The target is an RNA 2',3'-cyclic phosphodiesterase from Rhodobacterales. The site on it combines a helix, neighbouring strands and a loop rich in glycine and proline. The binder is a nanobody, numbered sequentially along its chain.

Target sequence: MRAFIAISLPAPVRQQLADLREALPFGRPVPEENLHLTLAFLDDQPESLLRDLHEQLSLIRAEPFELSLCGLGIFGGPKPRALFAEVEESEPLLSLHREVRRAARRVDLTLPRERFRPHVTLARLPGQLSPLRARQLQLYLENHIAAPLPGFRVEDFTLFHSILGRDGARHEELATYPLSRDPAEG

Starting nanobody: QVQLQESGGGLVQPGGSLRLSCAASGRNIGILFMSWFRQAPGKEREFVATADWDDGQAFYADSVQGRFTVSRDNAKNTVYLQMNSLKPEDTAVYYCAILAFGKEGTVKLYWGQGTQVTVSS

Here is the predicted structure of the unmutated complex.
């Protein structure tokens, strides 16, 4: 079962990001319903492992926090492959990411040791750009680099099943984990 | 940190020529595309030309096609804009821009500070 752990975006935020993406005249848009901030990619895992992981994720205690989008960027270095909205790092976000990775380790799931770069992927790009597409991308970035990006309060995170079909990926929620402050418990 | 410095602007008569230069500085940068934009007083910034850093393949705005030529010197991290058959309508501040990535692999758009080109009789 192909799975990942992510923060879902509120519908108004998803709509704003989808509108922002529509201004780019090429690439493959991420469907509005699939826009998310990935906390961990799990790849293909046995259902029994995901059940054990679910139990560990349910034990995570973290407070709700504000999440801000703060810029546009492109992943892929010499071969551009994704347009993304950058997420401002914050201690609550970094802490939640660490707790998710700890939960994975507790079920003997070893995740790649990569620097956490919080972002929301907006579109997939061809790895080789013609000068025409480079011009279009440059104009897009210029026109939108100063645009205000939305923020929202993170109140939960979700374990997703990713299903690959003929028309791209579909995401099913396996479980949602609310964030709560627990000042009365030790 | 990426820095761009344009040079070569000035005053020229209609029909004349100018050559603009843009030097990119910074450590551990990979340049993908270098471009020229311009902005006349009271107008929006407009595209002039872009070139692929590796093979020099270029694309031009219709208004400059056949008159302007972009080229680069990879060893100096420098792009050039040869402007021939200049018209008063070419009067603007000319900006260099690059699509580039740093050590982390994130591609971003960087801008220079501009150089003035004035075409008048």
């Amino acid at each position: 079962m192909r799975a990942f752990i992510a923060i879902s975006l509120p519908a108004p935020v998803r709509q704003q990001l989808a509108d922002l993406r529509e201004a780019l005249p090429f690439g493959r848009p991420v469907p509005e319903e699939n826009l998310h901030l990935t906390l961990a990619f799990l790849d293909d895992q046995p259902e029994s492992l995901l059940r054990d992981l679910h139990e560990q994720l349910s034990l995570i205690r973290a407070e709700p926090f504000e999440l801000s989008l703060c810029g546009l960027g492109i992943f892929g270095g010499p071969k551009p492959r994704a347009l993304f909205a950058e997420v401002e790092e914050s201690e609550p976000l970094l802490s939640l990411h660490r707790e998710v990775r700890r939960a994975a380790r507790r079920v003997d799931l070893t995740l790649p040791r990569e620097r956490f770069r919080p972002h929301v992927t907006l579109a997939r790009l061809p790895g080789q750009l013609s000068p025409l597409r480079a011009r279009q991308l440059q104009l897009y970035l210029e026109n939108h680099i100063a645009a205000p990006l939305p923020g929202f309060r993170v109140e939960d995170f979700t374990l997703f099943h990713s299903i690959l079909g003929r028309d791209g990926a579909r995401h099913e929620e396996l479980a949602t984990y609310p964030l709560s402050r627990d000042p009365a418990e030790g | 940190q990426v820095q761009l410095q344009e040079s070569g602007g000035g005053l020229v008569q209609p029909g004349g020529s100018l050559r603009l230069s843009c030097a990119a500085s910074g450590r551990n940068i990979g340049i993908l595309f270098m471009s020229w934009f311009r902005q006349a007083p009271g107008k929006e910034r407009e595209f002039v030309a872009t070139a692929d850093w590796d093979d020099g393949q270029a694309f031009y705005a219709d208004s400059v096609q056949g008159r302007f030529t972009v080229s680069r010197d990879n060893a100096k991290n420098t792009v050039y804009l040869q402007m021939n058959s200049l018209k008063p309508e070419d009067t603007a501040v000319y900006y260099c821009a690059i699509l580039a990535f740093g050590k982390e692999g994130t591609v971003k758009l960087y801008w220079g500070q501009g150089t003035q080109v004035t075409v008048s009789s």

All structures and outcomes here are model predictions, with no experimental test behind them.

At the start, the binder's Phe33, Phe47 and Phe59 lie against the target helix around Pro131 to Arg135, and its Leu99 and Leu109 meet that helix near Gln138. CDR3 also makes backbone hydrogen bonds to the target's Ile74, Gly76 and Gly77. The starting nanobody serves as the working design until a variant improves on it.

Following T50H and L99M, the target is predicted to be bound far worse than by the working design. Binder Thr50 in CDR2 rests on target Pro131, and Leu99 in CDR3 on Gln138. The variant has no reliable pose. A polar ring may fit poorly at the first position, or a flexible methionine at the second, but the round cannot separate them.

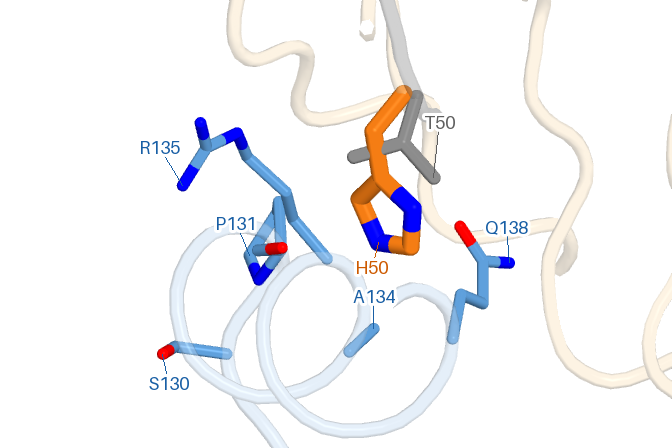
T50H placed on the earlier pose near target Pro131, Ala134 and Gln138, with the old side chain gray, the new one orange and target residues blue. Throughout, dashed lines are the polar contacts of just the one model drawn; the discussion ignores those that don't recur across predictions.

The D52N, L99E, F101G variant shows much poorer predicted binding and cannot be placed with confidence. Binder Asp52 only grazes target Leu129, whereas Leu99 lies against Gln138 and Phe101 covers Gly77 and Pro78. Putting a charge in place of leucine and deleting the ring both remove nonpolar surface, a plausible cause of the loss.

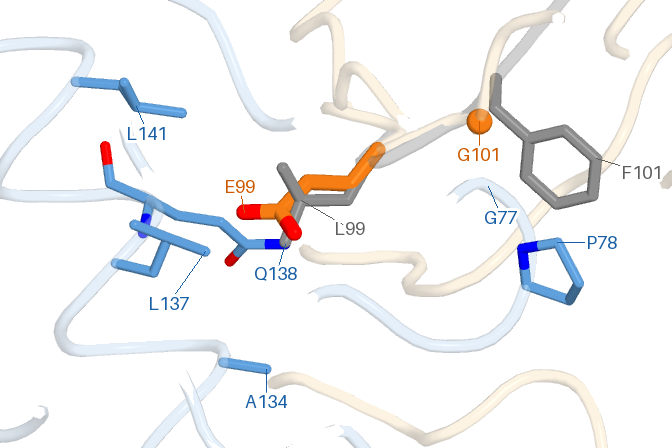
L99E and F101G placed on the earlier pose near target Gly77, Pro78 and Gln138.

The binder bearing F33V is expected to stick to the target far worse than the working design. Phe33, in CDR1, spans the target's Leu129, Ser130, Pro131 and Ala134, and with valine no dependable pose emerges. This single mutation suggests that hydrophobic character alone is insufficient: valine is probably too short to cover the patch.

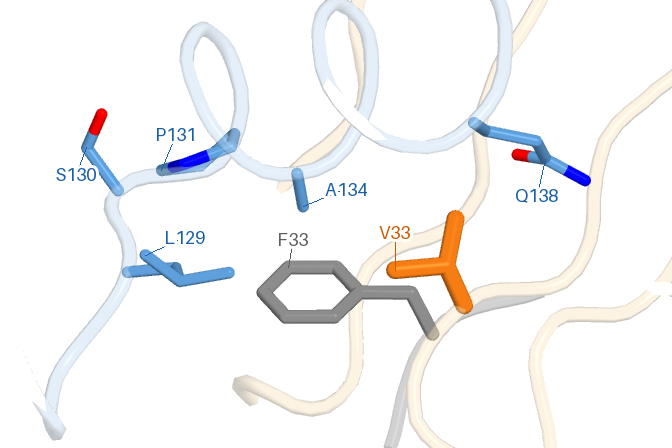
F33V beside target Leu129, Ser130, Pro131 and Ala134.

Relative to the working design, V107W makes the modelled interaction much weaker. Binder Val107 pairs its backbone with target Ile74, while also nestling against Ile74 and Gly77. The variant has no settled pose. Backbone pairing needs a close approach, which the bulky indole probably obstructs.

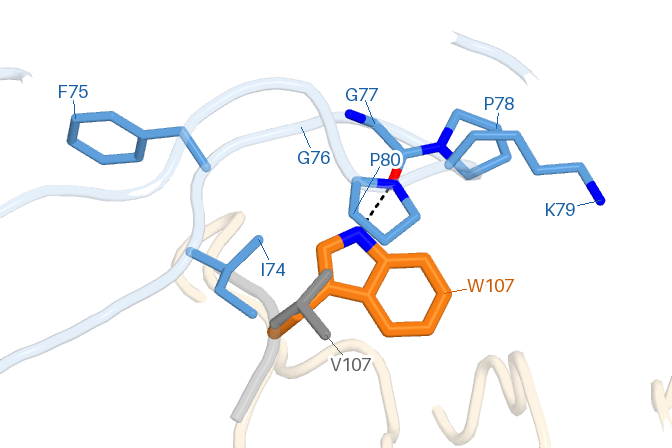
V107W beside target Ile74, Gly77 and Pro80.

Following A58L, the target is predicted to be bound far less well, with no trustworthy pose. Ala58 in the binder's CDR2 hardly reaches target Pro131, so its contacts do not explain the loss. The larger side chain might disturb CDR2 itself.

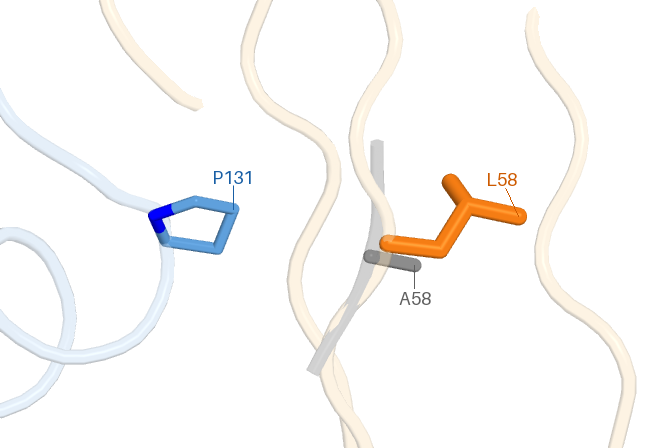
A58L placed on the earlier pose near target Pro131.

The T106R variant shows better predicted binding. Thr106 in CDR3 touches target Phe84 and hydrogen-bonds to Arg117. Arginine keeps the Phe84 contact, adds Phe75 and forms a salt bridge with Glu86. Its long stem and charged tip suit aromatic residues next to an acid, apparently outweighing the nearby positive charge of Arg117. This becomes the working design.

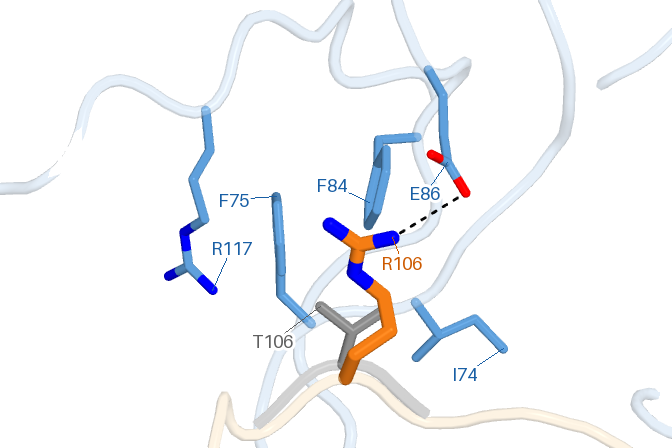
T106R among target Phe75, Phe84, Glu86 and Arg117.

The binder bearing Q57S and F101Y is expected to stick better than the working design. In CDR2, Gln57 lies against target Pro131, which serine only brushes. In CDR3, Tyr101 covers Gly77 and Pro78 just as phenylalanine does. No new contact accounts for the gain, and neither mutation can take the credit alone. Both are carried forward.

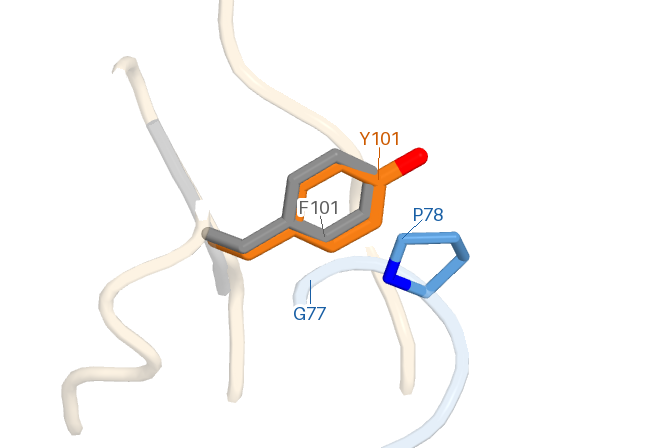
F101Y beside target Gly77 and Pro78.

Relative to the working design, Y101S, G105Q and R106H make the predicted interaction far weaker, leaving no reliable pose. Serine lacks the ring that covers target Gly77 and Pro78. Glutamine adds bulk where binder Gly105 hydrogen-bonds to the backbone of Gly76 and Gly77. Histidine, shorter and mostly neutral, is a poor substitute in the salt bridge to Glu86. Any of these could be responsible.

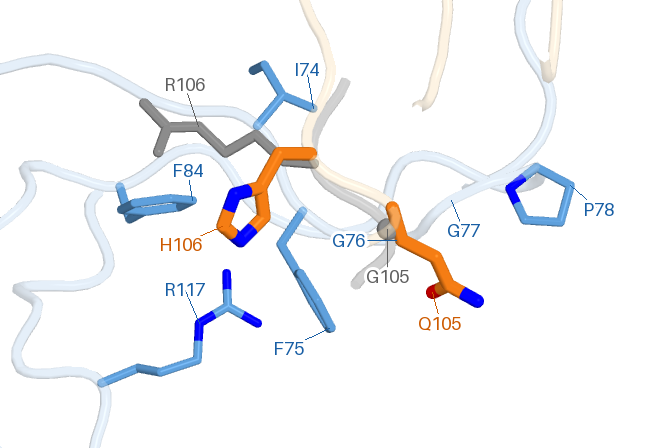
G105Q and R106H placed on the earlier pose near target Gly76, Gly77, Phe84 and Arg117.

Following L32T, S57V and L99S, the target is predicted to be bound far worse, and the pose is uncertain. Binder Leu32 in CDR1 sits on target Pro78 and Pro80. Ser57 grazes Pro131, and Leu99 now lightly touches Leu129, Leu137, Gln138 and Leu141. Exchanging two leucines for small polar residues probably suits these largely nonpolar surroundings badly.

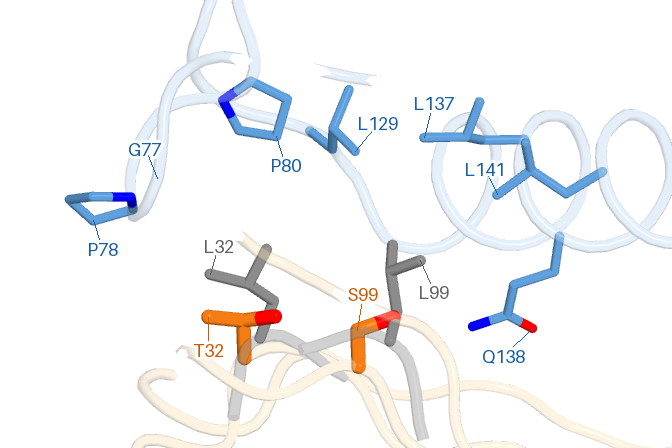
L32T and L99S placed on the earlier pose near target Pro78, Pro80, Gln138 and Leu141.

The D54S, V107A variant shows much poorer computed binding, again without a dependable pose. Binder Asp54 in CDR2 has no consistent target contact, while Val107 bonds to the backbone of Ile74 and leans on Ile74 and Pro80. Alanine can still offer that backbone bond but has less side chain to bury. This may matter here, though an indirect effect of D54S remains possible.

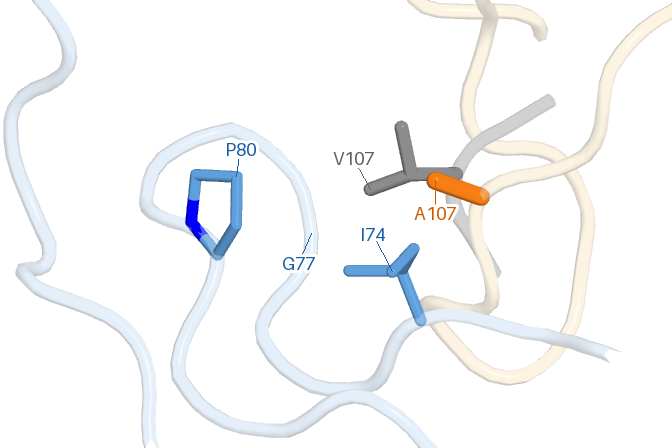
V107A beside target Ile74, Gly77 and Pro80.

The binder bearing N28I, Y101L and E104R is expected to stick far better than the working design. Binder position 28 makes no lasting contact before or after. Leu101 keeps target Gly77 but lets go of Pro78. At position 104 in CDR3, the charge reversal trades a salt bridge with Arg117 for one with Glu89.

The pose also shifts. Binder Leu32 moves from Pro78 and Pro80 to Ile74, and Phe33 leaves Leu129 while gaining Leu137 and Gln138. The new charge pair may favor this seating, but no mutation is tested alone. All three enter the working design.

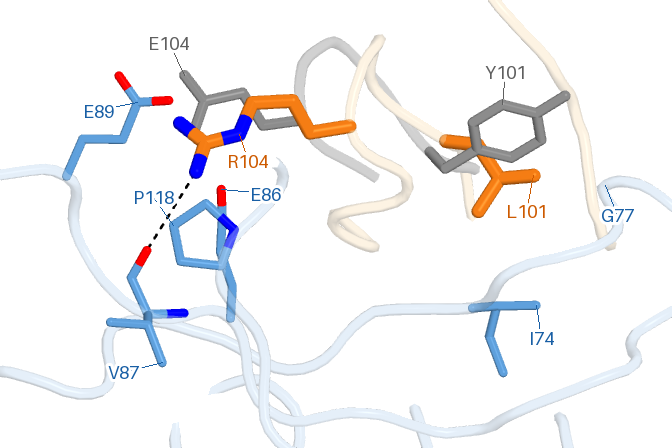
E104R and Y101L near target Gly77, Glu86 and Glu89, with the old binder laid onto the new pose.

Relative to the working design, D52W, D54S and R106K make the modelled interaction weaker. Binder Trp52 lies against target Pro80, Leu129 and Ala134, where aspartate only skims the latter two. In the shifted pose Asp54 has a salt bridge to Lys79, which serine forfeits. Lys106 preserves arginine's bonds to Glu86 and the Cys70 backbone but loses Gly71. Binder Leu32 also leaves Ile74, and Phe33 leaves Leu137. These losses seem to outweigh the added tryptophan contacts.

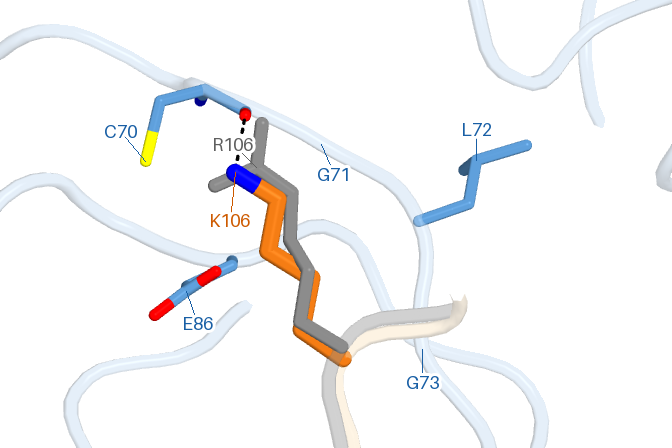
R106K beside target Cys70, Gly71 and Glu86.

Following T50L and L99I, the target is predicted to be bound better. Binder Thr50 hydrogen-bonds to target Gln138; leucine gives up that bond and rests on both Ala134 and Gln138. Ile99 keeps leucine's contacts with Gln138 and Leu141. Elsewhere, binder Leu32 gains Pro80, Leu101 gains Ile74 and Val107 gains Leu72. A closer nonpolar fit seems worth more than the hydrogen bond, and the pair joins the working design.

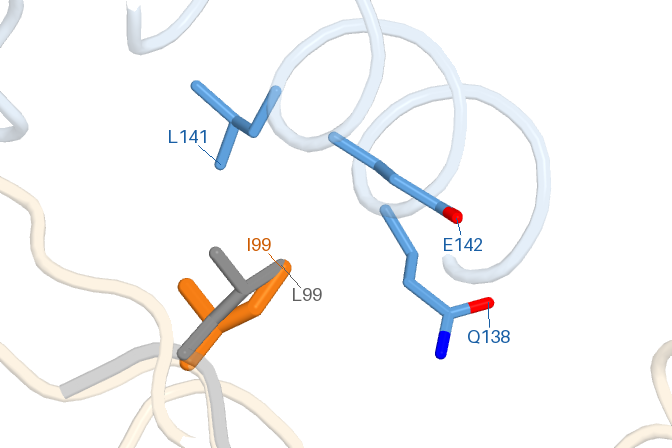
L99I beside target Gln138, Leu141 and Glu142.

The L50T, V107A variant shows far poorer predicted binding. Binder Thr50 recovers its hydrogen bond to target Gln138 but loses Ala134. Val107 by now pairs its backbone with Leu72 and touches Leu72, Gly73, Ile74, Leu141 and Ile145. Alanine retains the backbone bond but packs only against Leu141 and Ile145. The Leu32 contact with Pro80 and the Asp54 salt bridge to Lys79 also disappear. Shrinking both side chains together probably loosens the interface.

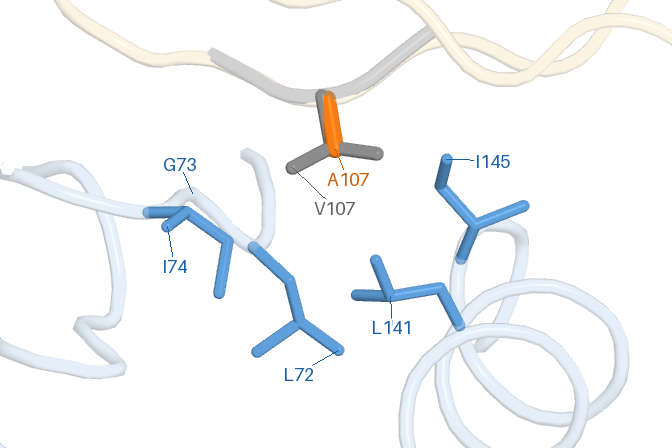
V107A among target Leu72, Gly73, Ile74, Leu141 and Ile145.

The binder bearing G30Y and V107A is expected to stick about as well as the working design. Gly30 in CDR1 has no regular contact, whereas tyrosine reaches target Gly77 and Pro78. Ala107 keeps only the backbone bond to Leu72. Binder Leu109 picks up Ile145, while Leu32 loses Pro80 and Leu101 loses Gly77. The gains may offset the losses, so valine is not indispensable in this setting. Neither mutation is kept.

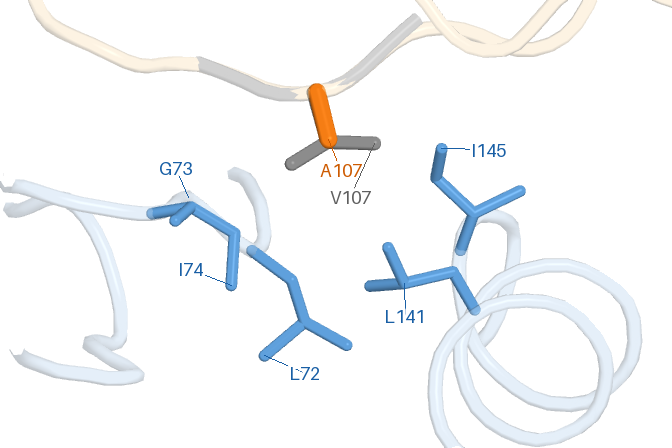
V107A with target Leu72, Ile74, Leu141 and Ile145.

Relative to the working design, G30Y and F33L make the predicted interaction neither clearly stronger nor weaker. Binder Tyr30 again lies on target Gly77 and Pro78. Leu33 holds Ala134 and Gln138 but misses Leu137, which phenylalanine reaches. The Leu32 contact with Pro80 and the Asp54 salt bridge to Lys79 are lost. Leucine seems an adequate stand-in, at least alongside Tyr30, but the working design is unchanged.

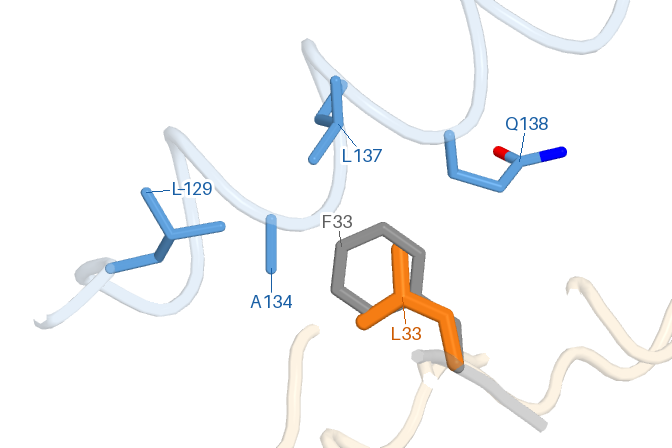
F33L beside target Ala134, Leu137 and Gln138.

Following F33E and F59I, the target is predicted to be bound far worse, with no credible pose. Binder Phe33 covers target Ala134, Leu137 and Gln138, and Phe59 in CDR2 covers Pro131, Leu132 and Arg135. Glutamate would bring a charge to a mostly nonpolar patch, and isoleucine offers no flat face to the helix. Either could account for the drop.

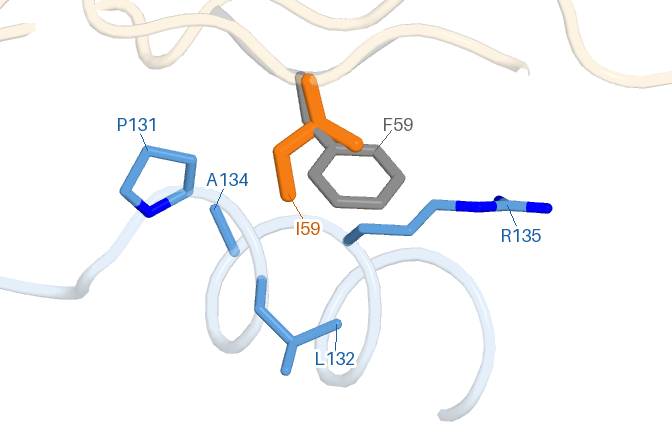
F59I placed on the earlier pose near target Pro131, Leu132 and Arg135.

The best design overall carries N28I, T50L, Q57S, L99I, F101L, E104R and T106R. It is predicted to bind far better than the starting nanobody, and its modelled interface is confident.

Final nanobody: QVQLQESGGGLVQPGGSLRLSCAASGRIIGILFMSWFRQAPGKEREFVALADWDDGSAFYADSVQGRFTVSRDNAKNTVYLQMNSLKPEDTAVYYCAIIALGKRGRVKLYWGQGTQVTVSS

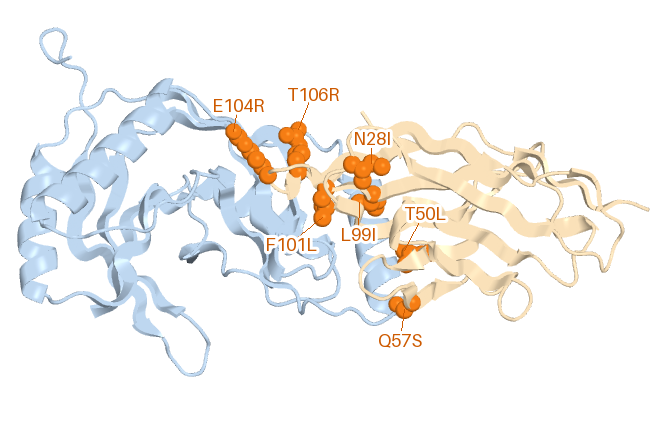
The whole final complex, with the target pale blue, the binder pale orange and the side chains that differ from the start as orange spheres.

The predictions favor a largely nonpolar face against the target helix from Pro131 to Leu141. Binder position 33 needs a sizeable hydrophobic side chain, with phenylalanine or possibly leucine serving. Phe47, Leu50, Phe59 and Ile99 complete this face, and Ser35 supplies a hydrogen bond to target Gln138. Leu32 and Leu101 add nonpolar contacts around the target's Ile74, Gly77 and Pro80.

Along the target strand, the favored arrangement is backbone pairing, from binder Gly105 to Ile74 and from Val107 to Leu72. Position 107 suits a compact hydrophobic residue, with alanine tolerated in only one of the combinations tried. Complementary charges surround this core: binder Arg106 meets Glu86, Arg104 meets Glu89 and Asp54 meets Lys79. Of these, only Arg106 is shown to improve predicted binding as a single mutation.

The clearest things to avoid are valine at 33, tryptophan at 107 and leucine at 58, each strongly disfavored by itself in the starting design. The predictions also argue against charged or very small residues at 33, 99 and 101, and against shrinking 50 and 107 together, though that evidence comes from combined mutations.